# Side-chain chemistry at a minibinder interface with a Pasteurellaceae TIGR03757 protein

A surface that mixes aliphatic and aromatic side chains with glutamines and carboxylates poses a chemical problem: a binder must cover the nonpolar groups while leaving the polar ones either hydrated or paired. The largely helical site examined here, on a TIGR03757 family integrating conjugative element protein from Pasteurellaceae, was such a surface.

Target sequence: MCFRYIVGLAGVFPALLWAEFQRPIPDTSITVYTTQAYPIQQTELANAIYLIDGVDNLENVLAQRLSSTPDIAERQIGTFFNSAEGMKYQKQLQDAYVGVIEAWQTGVMKVPAIVFDDRKSEPSVIYGETNVSKAIQLYKTSLRGKY

Starting 73-residue minibinder: SIIKEIFKFAEEKLGIKMSEYFNIDELSDDDAPEVMEKTLNLFKKEKKKGKKPIYFLLILQPFLKIYIKILKK

Predicted starting complex, target first:
Amino acid sequence: MCFRYIVGLAGVFPALLWAEFQRPIPDTSITVYTTQAYPIQQTELANAIYLIDGVDNLENVLAQRLSSTPDIAERQIGTFFNSAEGMKYQKQLQDAYVGVIEAWQTGVMKVPAIVFDDRKSEPSVIYGETNVSKAIQLYKTSLRGKY
Amino acid sequence: SIIKEIFKFAEEKLGIKMSEYFNIDELSDDDAPEVMEKTLNLFKKEKKKGKKPIYFLLILQPFLKIYIKILKK
Repeated sequence: MCFRYIVGLAGVFPALLWAEFQRPIPDTSITVYTTQAYPIQQTELANAIYLIDGVDNLENVLAQRLSSTPDIAERQIGTFFNSAEGMKYQKQLQDAYVGVIEAWQTGVMKVPAIVFDDRKSEPSVIYGETNVSKAIQLYKTSLRGKY
Repeated sequence: SIIKEIFKFAEEKLGIKMSEYFNIDELSDDDAPEVMEKTLNLFKKEKKKGKKPIYFLLILQPFLKIYIKILKK
């Protein structure tokens, strides 16, 4: 078979093969937990990326809107959460906490963390690595059972 | 009990009917891990429904803030 003559449709074949080598392990979900202090490389290889410090930023925005007088602040909270801006804030806050809750239920103990979940056993966690491609290599090496 | 105080505050100030989910009068601080896990699951359920899950986050906030500090260290 002439490898070059399937180039019409197979003009994408070498690229598809290269993309297959770069894909995460099939049936394995890859989730990253980090902060802005630890930028992540090769993020396209992960299924999800959570910034744990996003909660602090959103809560600071709310705190800046409030009076130092407790009675006034209580009324401001009620008015804000019924406004269109308040509804947007609630969704942003809920979304920011999803990553924190998922980290808790997974048992993540520090960041940065890259979690590999094959849904068959306890998730594997790699700590301190910020490059998803390197984390995939480390994970694959651990699966080989090398001595 | 700190858990009782948080839940009574939620009912009195935030209008959240925590008695629908917990027997508030029987809660003790020894129940904290179970209360935390059940409240986390309620938040996830209410978020999927598109209702007001923010109230469960306000209850969870003291516990999750400690956890976030641990993660960042």

All structures and binding outcomes were computed predictions, and none was tested by experiment.

In the starting model, binder helix 2 lay against target Ile101, Trp104 and Gln105, while helix 3 ran from target Gln90 to the loop spanning Val108 to Val111. Each variant was made from and compared with the baseline, meaning the best design up to that point.

## Lys13→Arg/Tyr67→Val

Predicted affinity after Lys13→Arg/Tyr67→Val stood about level with that of the baseline, which was retained. In helix 3, binder Tyr67 had hydrogen-bonded to the target backbone at Ala103, Trp104 and Val108. Valine gave up those bonds but still met target Val100 and Trp104, while position 13 in helix 1 remained marginal. The pose shifted, bringing binder Ile54 onto target Phe81, which may have offset the loss.

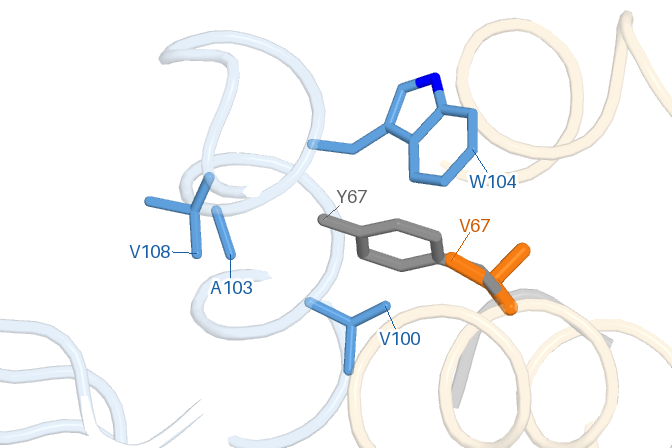
Binder Tyr67→Val, with the old side chain in gray, the new in orange, and target Val100, Ala103, Trp104 and Val108 in blue. Here and below, any dashes link polar atoms that lie close in one sampled model; the description keeps to bonds found in a majority of the models.

## Phe43→Leu/Tyr67→Phe

The computed affinity of the Phe43→Leu/Tyr67→Phe variant came out behind the baseline. Binder Phe43, in helix 2, had rested on target Gln94 and Ile101. The swaps removed its ring and the hydroxyl of binder Tyr67, but no reliable complex emerged to show which mattered.

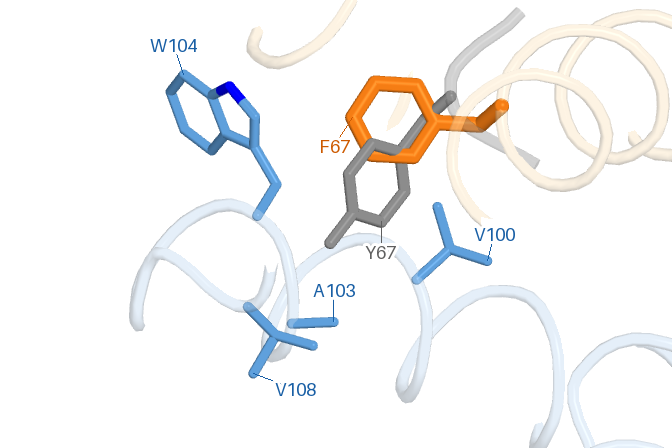
Binder Tyr67→Phe beside target Val100, Ala103, Trp104 and Val108.

## Ile54→Met/Leu71→Gln

With Ile54→Met/Leu71→Gln, engagement with the target was predicted to be impaired, and the binder's placement became uncertain. At opposite ends of helix 3, Ile54 had touched target Gln90, and Leu71 had nestled among target Ile52, Val108, Met109 and Lys110. A polar amide would plausibly suit that mostly nonpolar niche poorly, although methionine may have contributed.

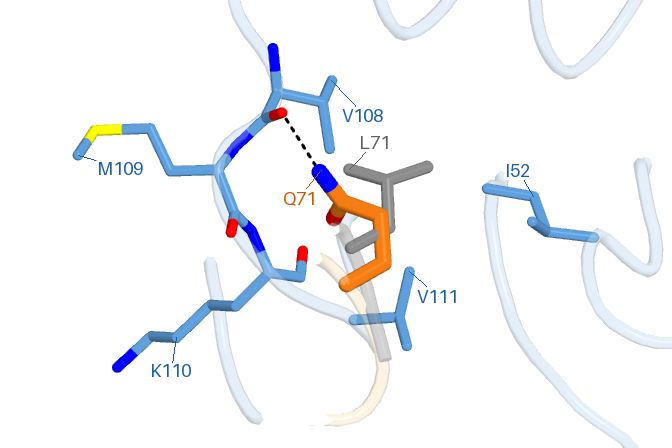
Binder Leu71→Gln beside target Ile52 and Val108 to Val111.

## Ile54→Leu/Tyr67→Leu

Modelled affinity after Ile54→Leu/Tyr67→Leu stood below that of the baseline. One swap moved the side-chain branch beside target Gln90, and the other removed the ring against target Val100 and Trp104. No dependable pose was obtained, and since valine had been tolerated at binder position 67, losing tyrosine was not a sufficient explanation.

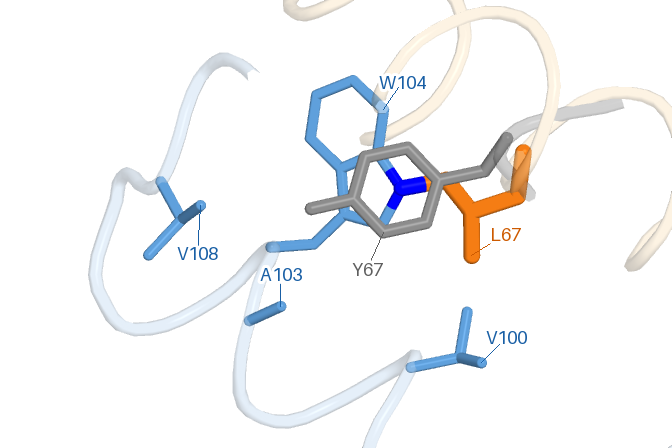
Binder Tyr67→Leu beside target Val100, Ala103, Trp104 and Val108.

## Thr39→Val/Leu40→Ile

The Thr39→Val/Leu40→Ile variant came out far ahead in predicted affinity and became the baseline. In helix 2, Ile40 kept leucine's contacts with target Ile101 and Trp104 and added Gln105. Position 39 made no lasting target contact before or after.

Elsewhere, binder Pro33 reached target Trp104, and binder Glu12 and Lys13 engaged target Pro70 and the Ser67 backbone, respectively. Losses included the salt bridge from binder Lys47 to target Asp95. Isoleucine branches closer to the backbone and may have reseated the helix, but valine could also have altered the binder's internal packing.

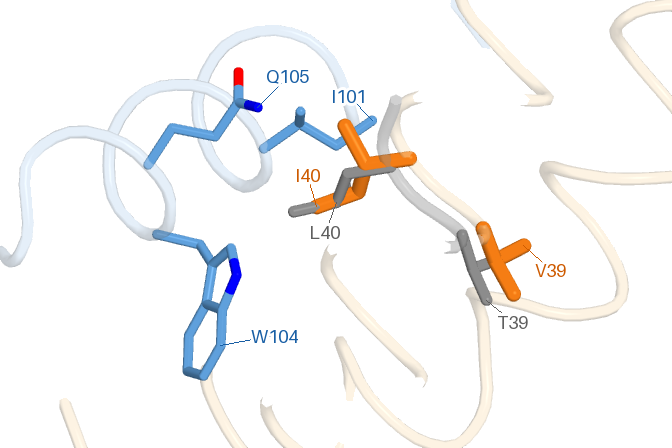
Binder Thr39→Val/Leu40→Ile near target Ile101, Trp104 and Gln105, with the old binder laid onto the new pose.

## Met36→Gln/Leu71→Glu

Once the binder took on Met36→Gln/Leu71→Glu, its predicted engagement was severely impaired. Met36 in helix 2 had covered target Trp104, and Leu71 had filled the niche by target Ile52 and Val108. Burying an amide and a carboxylate in their places would probably carry a high desolvation cost, though there was no trustworthy pose to confirm this.

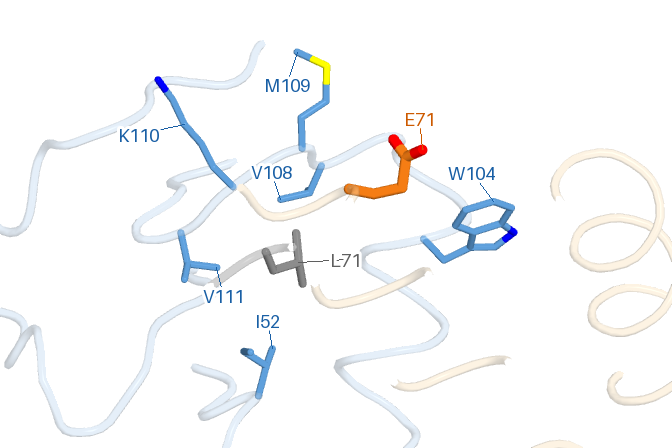
Binder Leu71→Glu, laid onto the earlier design's pose, with target Ile52, Trp104 and Val108 to Val111.

## Ile40→Leu/Lys72→Leu

Computed affinity after Ile40→Leu/Lys72→Leu stood far below that of the baseline. Restoring leucine removed position 40's contact with target Gln105, and the recently acquired contacts of binder Glu12, Lys13 and Pro33 vanished. At the end of helix 3, Lys72 had leaned on target Ile52 and paired with Asp56, whereas uncharged Leu72 only grazed target Thr35 and Ile52. The reversal was consistent with a seating role for isoleucine, but the broken salt bridge offered another explanation.

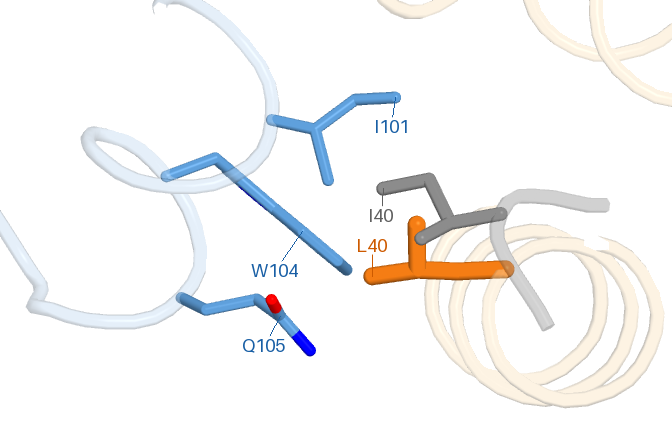
Binder Ile40→Leu beside target Ile101, Trp104 and Gln105.

## Ala32→Val/Ile70→Phe

Set against the baseline, the Ala32→Val/Ile70→Phe variant came out ahead in modelled affinity, and both swaps were carried forward. In helix 3, Ile70 had scarcely reached target Met109, whereas Phe70 settled against it. Aromatic rings pair well with methionine's polarizable thioether, making this a plausible source of the gain. Position 32 in helix 2 had no persistent target contact in either form, but an indirect effect remained possible.

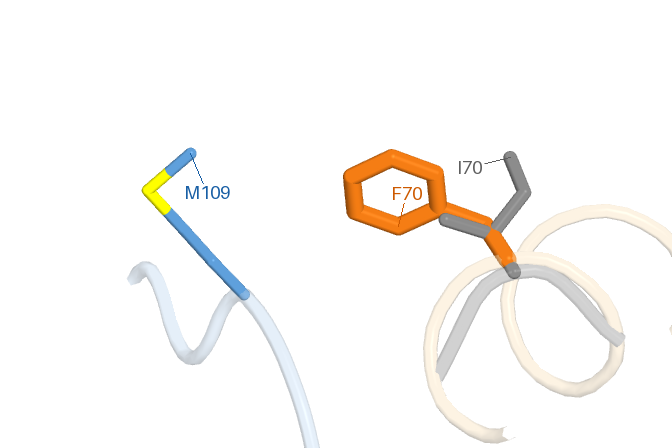
Binder Ile70→Phe beside target Met109.

## Lys13→Arg/Ile54→Lys

With Lys13→Arg/Ile54→Lys, engagement was expected to be greatly impaired. Arginine lost lysine's hydrogen bond to the target Ser67 backbone. Binder Ile54 had by now been sitting against target Phe81, Gln90 and Leu93, but Lys54 merely brushed Gln94, and binder Tyr55, Leu57 and Leu58 also lost contacts. Disruption of this hydrophobic cluster probably outweighed the restored salt bridge from binder Lys47 to target Asp95.

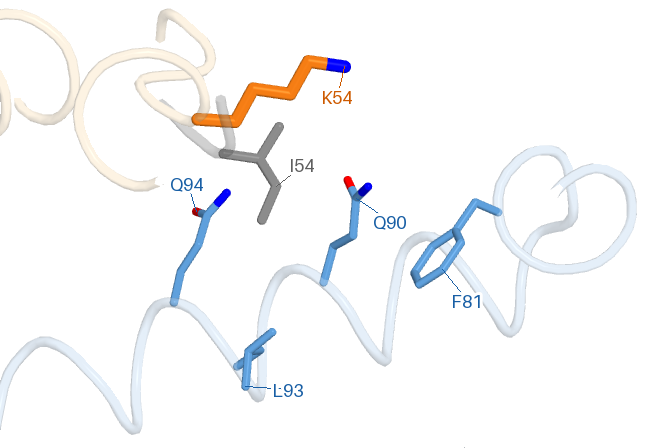
Binder Ile54→Lys beside target Phe81, Gln90, Leu93 and Gln94.

## Pro53→Lys/Tyr67→Leu

Predicted affinity after Pro53→Lys/Tyr67→Leu stood far below that of the baseline. Binder Pro53 had only skimmed target Gln94, but its rigid ring may have shaped the start of helix 3. Leucine, meanwhile, could not reproduce tyrosine's hydrogen bonding to the target backbone. The complex was too uncertain to separate these possibilities.

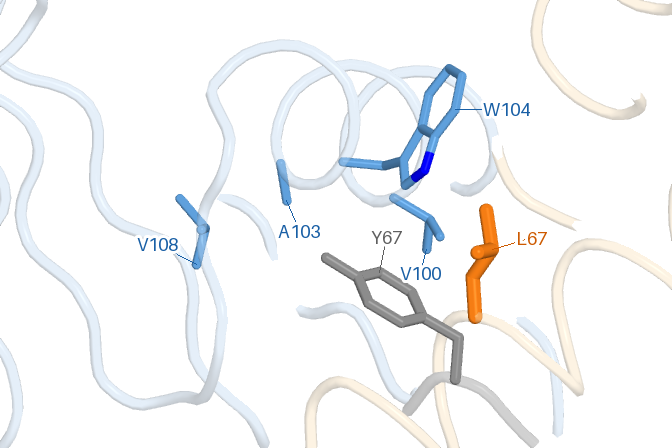
Binder Tyr67→Leu with target Val100, Ala103, Trp104 and Val108.

## Glu12→Lys/Ile54→Met

The computed affinity of the Glu12→Lys/Ile54→Met variant came out far behind the baseline. In helix 1, Lys12 lost glutamate's faint contact with target Pro70. Binder Met54 kept target Gln90 but left Phe81 and Leu93, while binder Tyr55 and Leu58 also lost packing. Since methionine is itself nonpolar, the cluster seemed to depend on isoleucine's compact shape, although the charge reversal could have contributed.

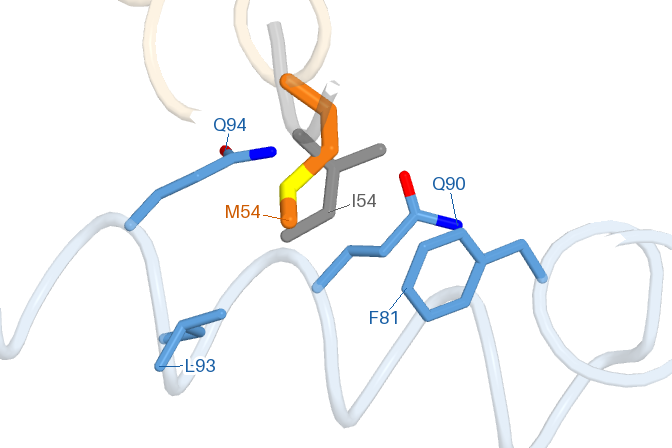
Binder Ile54→Met beside target Phe81, Gln90, Leu93 and Gln94.

## Glu12→Asp/Met36→Ile

When the binder took on Glu12→Asp/Met36→Ile, its modelled engagement was sharply impaired. Like their predecessors, Asp12 grazed target Pro70 and Ile36 lay against target Trp104. Only the contact between binder Leu64 and target Ile101 disappeared, so the contacts did not explain a decline this large.

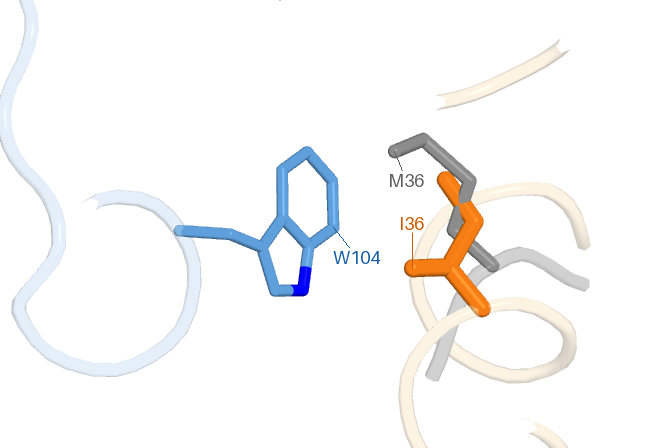
Binder Met36→Ile beside target Trp104.

## Leu57→Met/Leu58→Trp

Expected affinity after Leu57→Met/Leu58→Trp stood far below that of the baseline. In helix 3, Leu57 had spanned target Leu93, Gln94 and Tyr97, of which methionine kept only Tyr97. Binder Leu58 had fitted against target Leu62 and Phe81, whereas tryptophan just brushed Leu93. The indole may have been too bulky, consistent with binder Ile54 also leaving target Phe81 and Gln90.

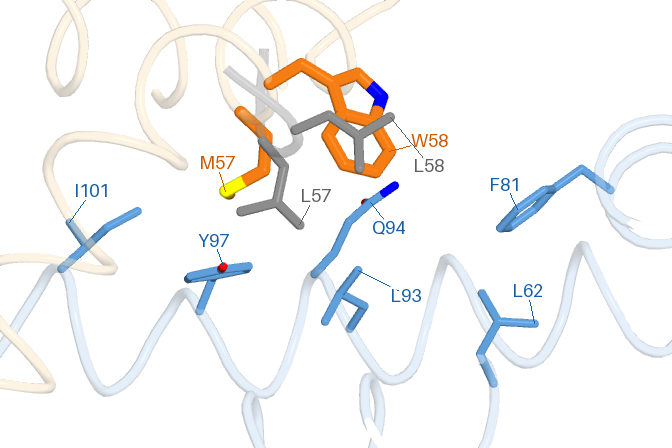
Binder Leu57→Met/Leu58→Trp among target Leu62, Phe81, Leu93, Gln94, Tyr97 and Ile101.

## Lys47→Glu/Leu58→Phe

Set against the baseline, the Lys47→Glu/Leu58→Phe variant came out far behind in predicted affinity. In helix 2, Lys47 had lightly touched target Gln94, whereas glutamate put a negative charge near target Asp95. Binder Phe58 kept target Phe81 but lost Leu62, and binder Ile54 and Tyr55 shed contacts. Charge repulsion and an ill-fitting ring were both plausible causes.

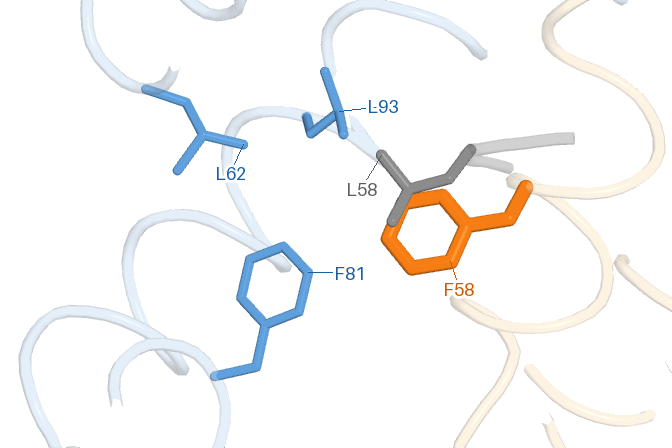
Binder Leu58→Phe beside target Leu62, Phe81 and Leu93.

## Ile40→Ala/Phe43→Tyr

With Ile40→Ala/Phe43→Tyr, engagement was predicted to be heavily impaired. Alanine hardly reached target Ile101, Trp104 and Gln105, which isoleucine had covered. Binder Tyr43 preserved phenylalanine's packing and added a hydrogen bond to the target Gln94 backbone, while binder Asn41 bonded to target Gln105. These polar gains apparently could not replace the lost nonpolar bulk, though the hydroxyl may have carried its own cost.

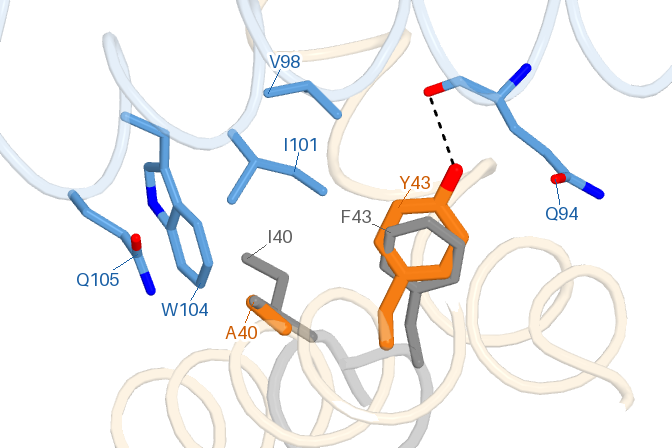
Binder Ile40→Ala/Phe43→Tyr beside target Gln94, Val98, Ile101, Trp104 and Gln105.

## Glu12→Trp/Leu71→Ala

Modelled affinity after Glu12→Trp/Leu71→Ala stood below that of the baseline. Binder Trp12 made fuller contact with target Pro70 than glutamate had. Binder Ala71 kept the main-chain hydrogen bond to target Val111 but lost leucine's packing against Ile52 and the loop, and binder Phe70 left target Met109. Emptying this niche probably cost more than the peripheral contact returned.

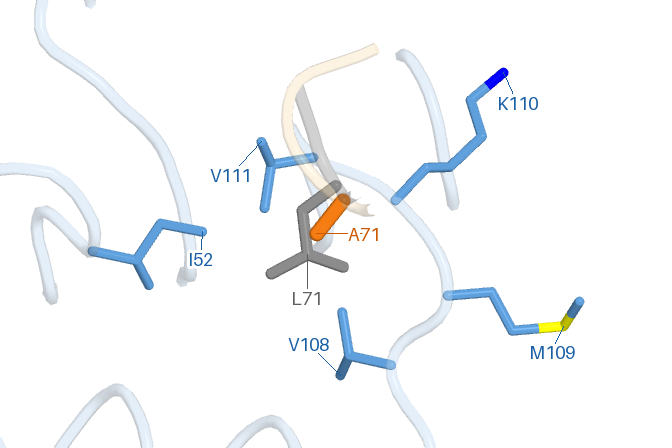
Binder Leu71→Ala beside target Ile52 and Val108 to Val111.

## The resulting design and the target's preferences

The best design combined Ala32→Val/Thr39→Val/Leu40→Ile/Ile70→Phe. Its interface was modelled with confidence, and its predicted binding was far better than that of the starting design.

Final sequence: SIIKEIFKFAEEKLGIKMSEYFNIDELSDDDVPEVMEKVINLFKKEKKKGKKPIYFLLILQPFLKIYIKFLKK

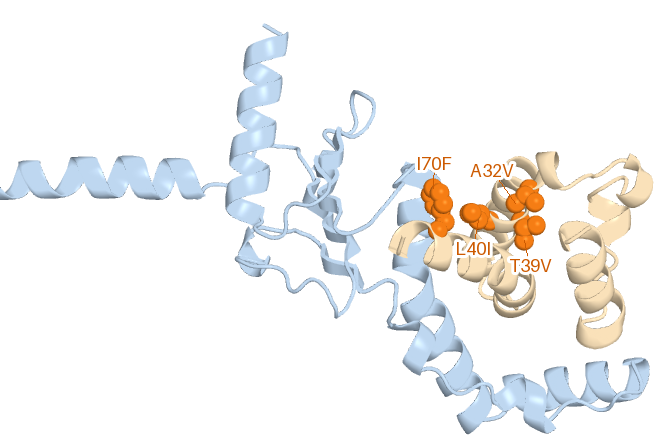
The whole final complex, with the target in pale blue, the binder in pale orange and side chains that differ from the start as orange spheres.

Because swaps came in pairs, preferences at single positions remained inferences. The predictions favored closely fitted nonpolar side chains in three regions. Around target Ile101 and Trp104, these were binder Met36, β-branched Ile40 and aromatic Phe43. Across target Leu62, Phe81, Leu93 and Tyr97, they were the branched aliphatic residues Ile54, Leu57 and Leu58 of the binder. At the target loop, they were binder Leu71 in the niche and the ring of Phe70 against target Met109.

Polar contacts bordered this packing, including binder Lys13 with the target Ser67 backbone and binder Lys72 with target Asp56. Binder Tyr67 supplied both packing and hydrogen bonds, although valine was tolerated in a shifted pose.

The predictions disfavored variants that put polar or charged groups at binder positions 36, 54 or 71, alanine at 40 or 71, aromatic rings at 58, or a carboxylate near target Asp95. Even conservative nonpolar swaps often accompanied large declines, so the models favored matching side-chain shape to each patch over simply adding bulk or polar bonds.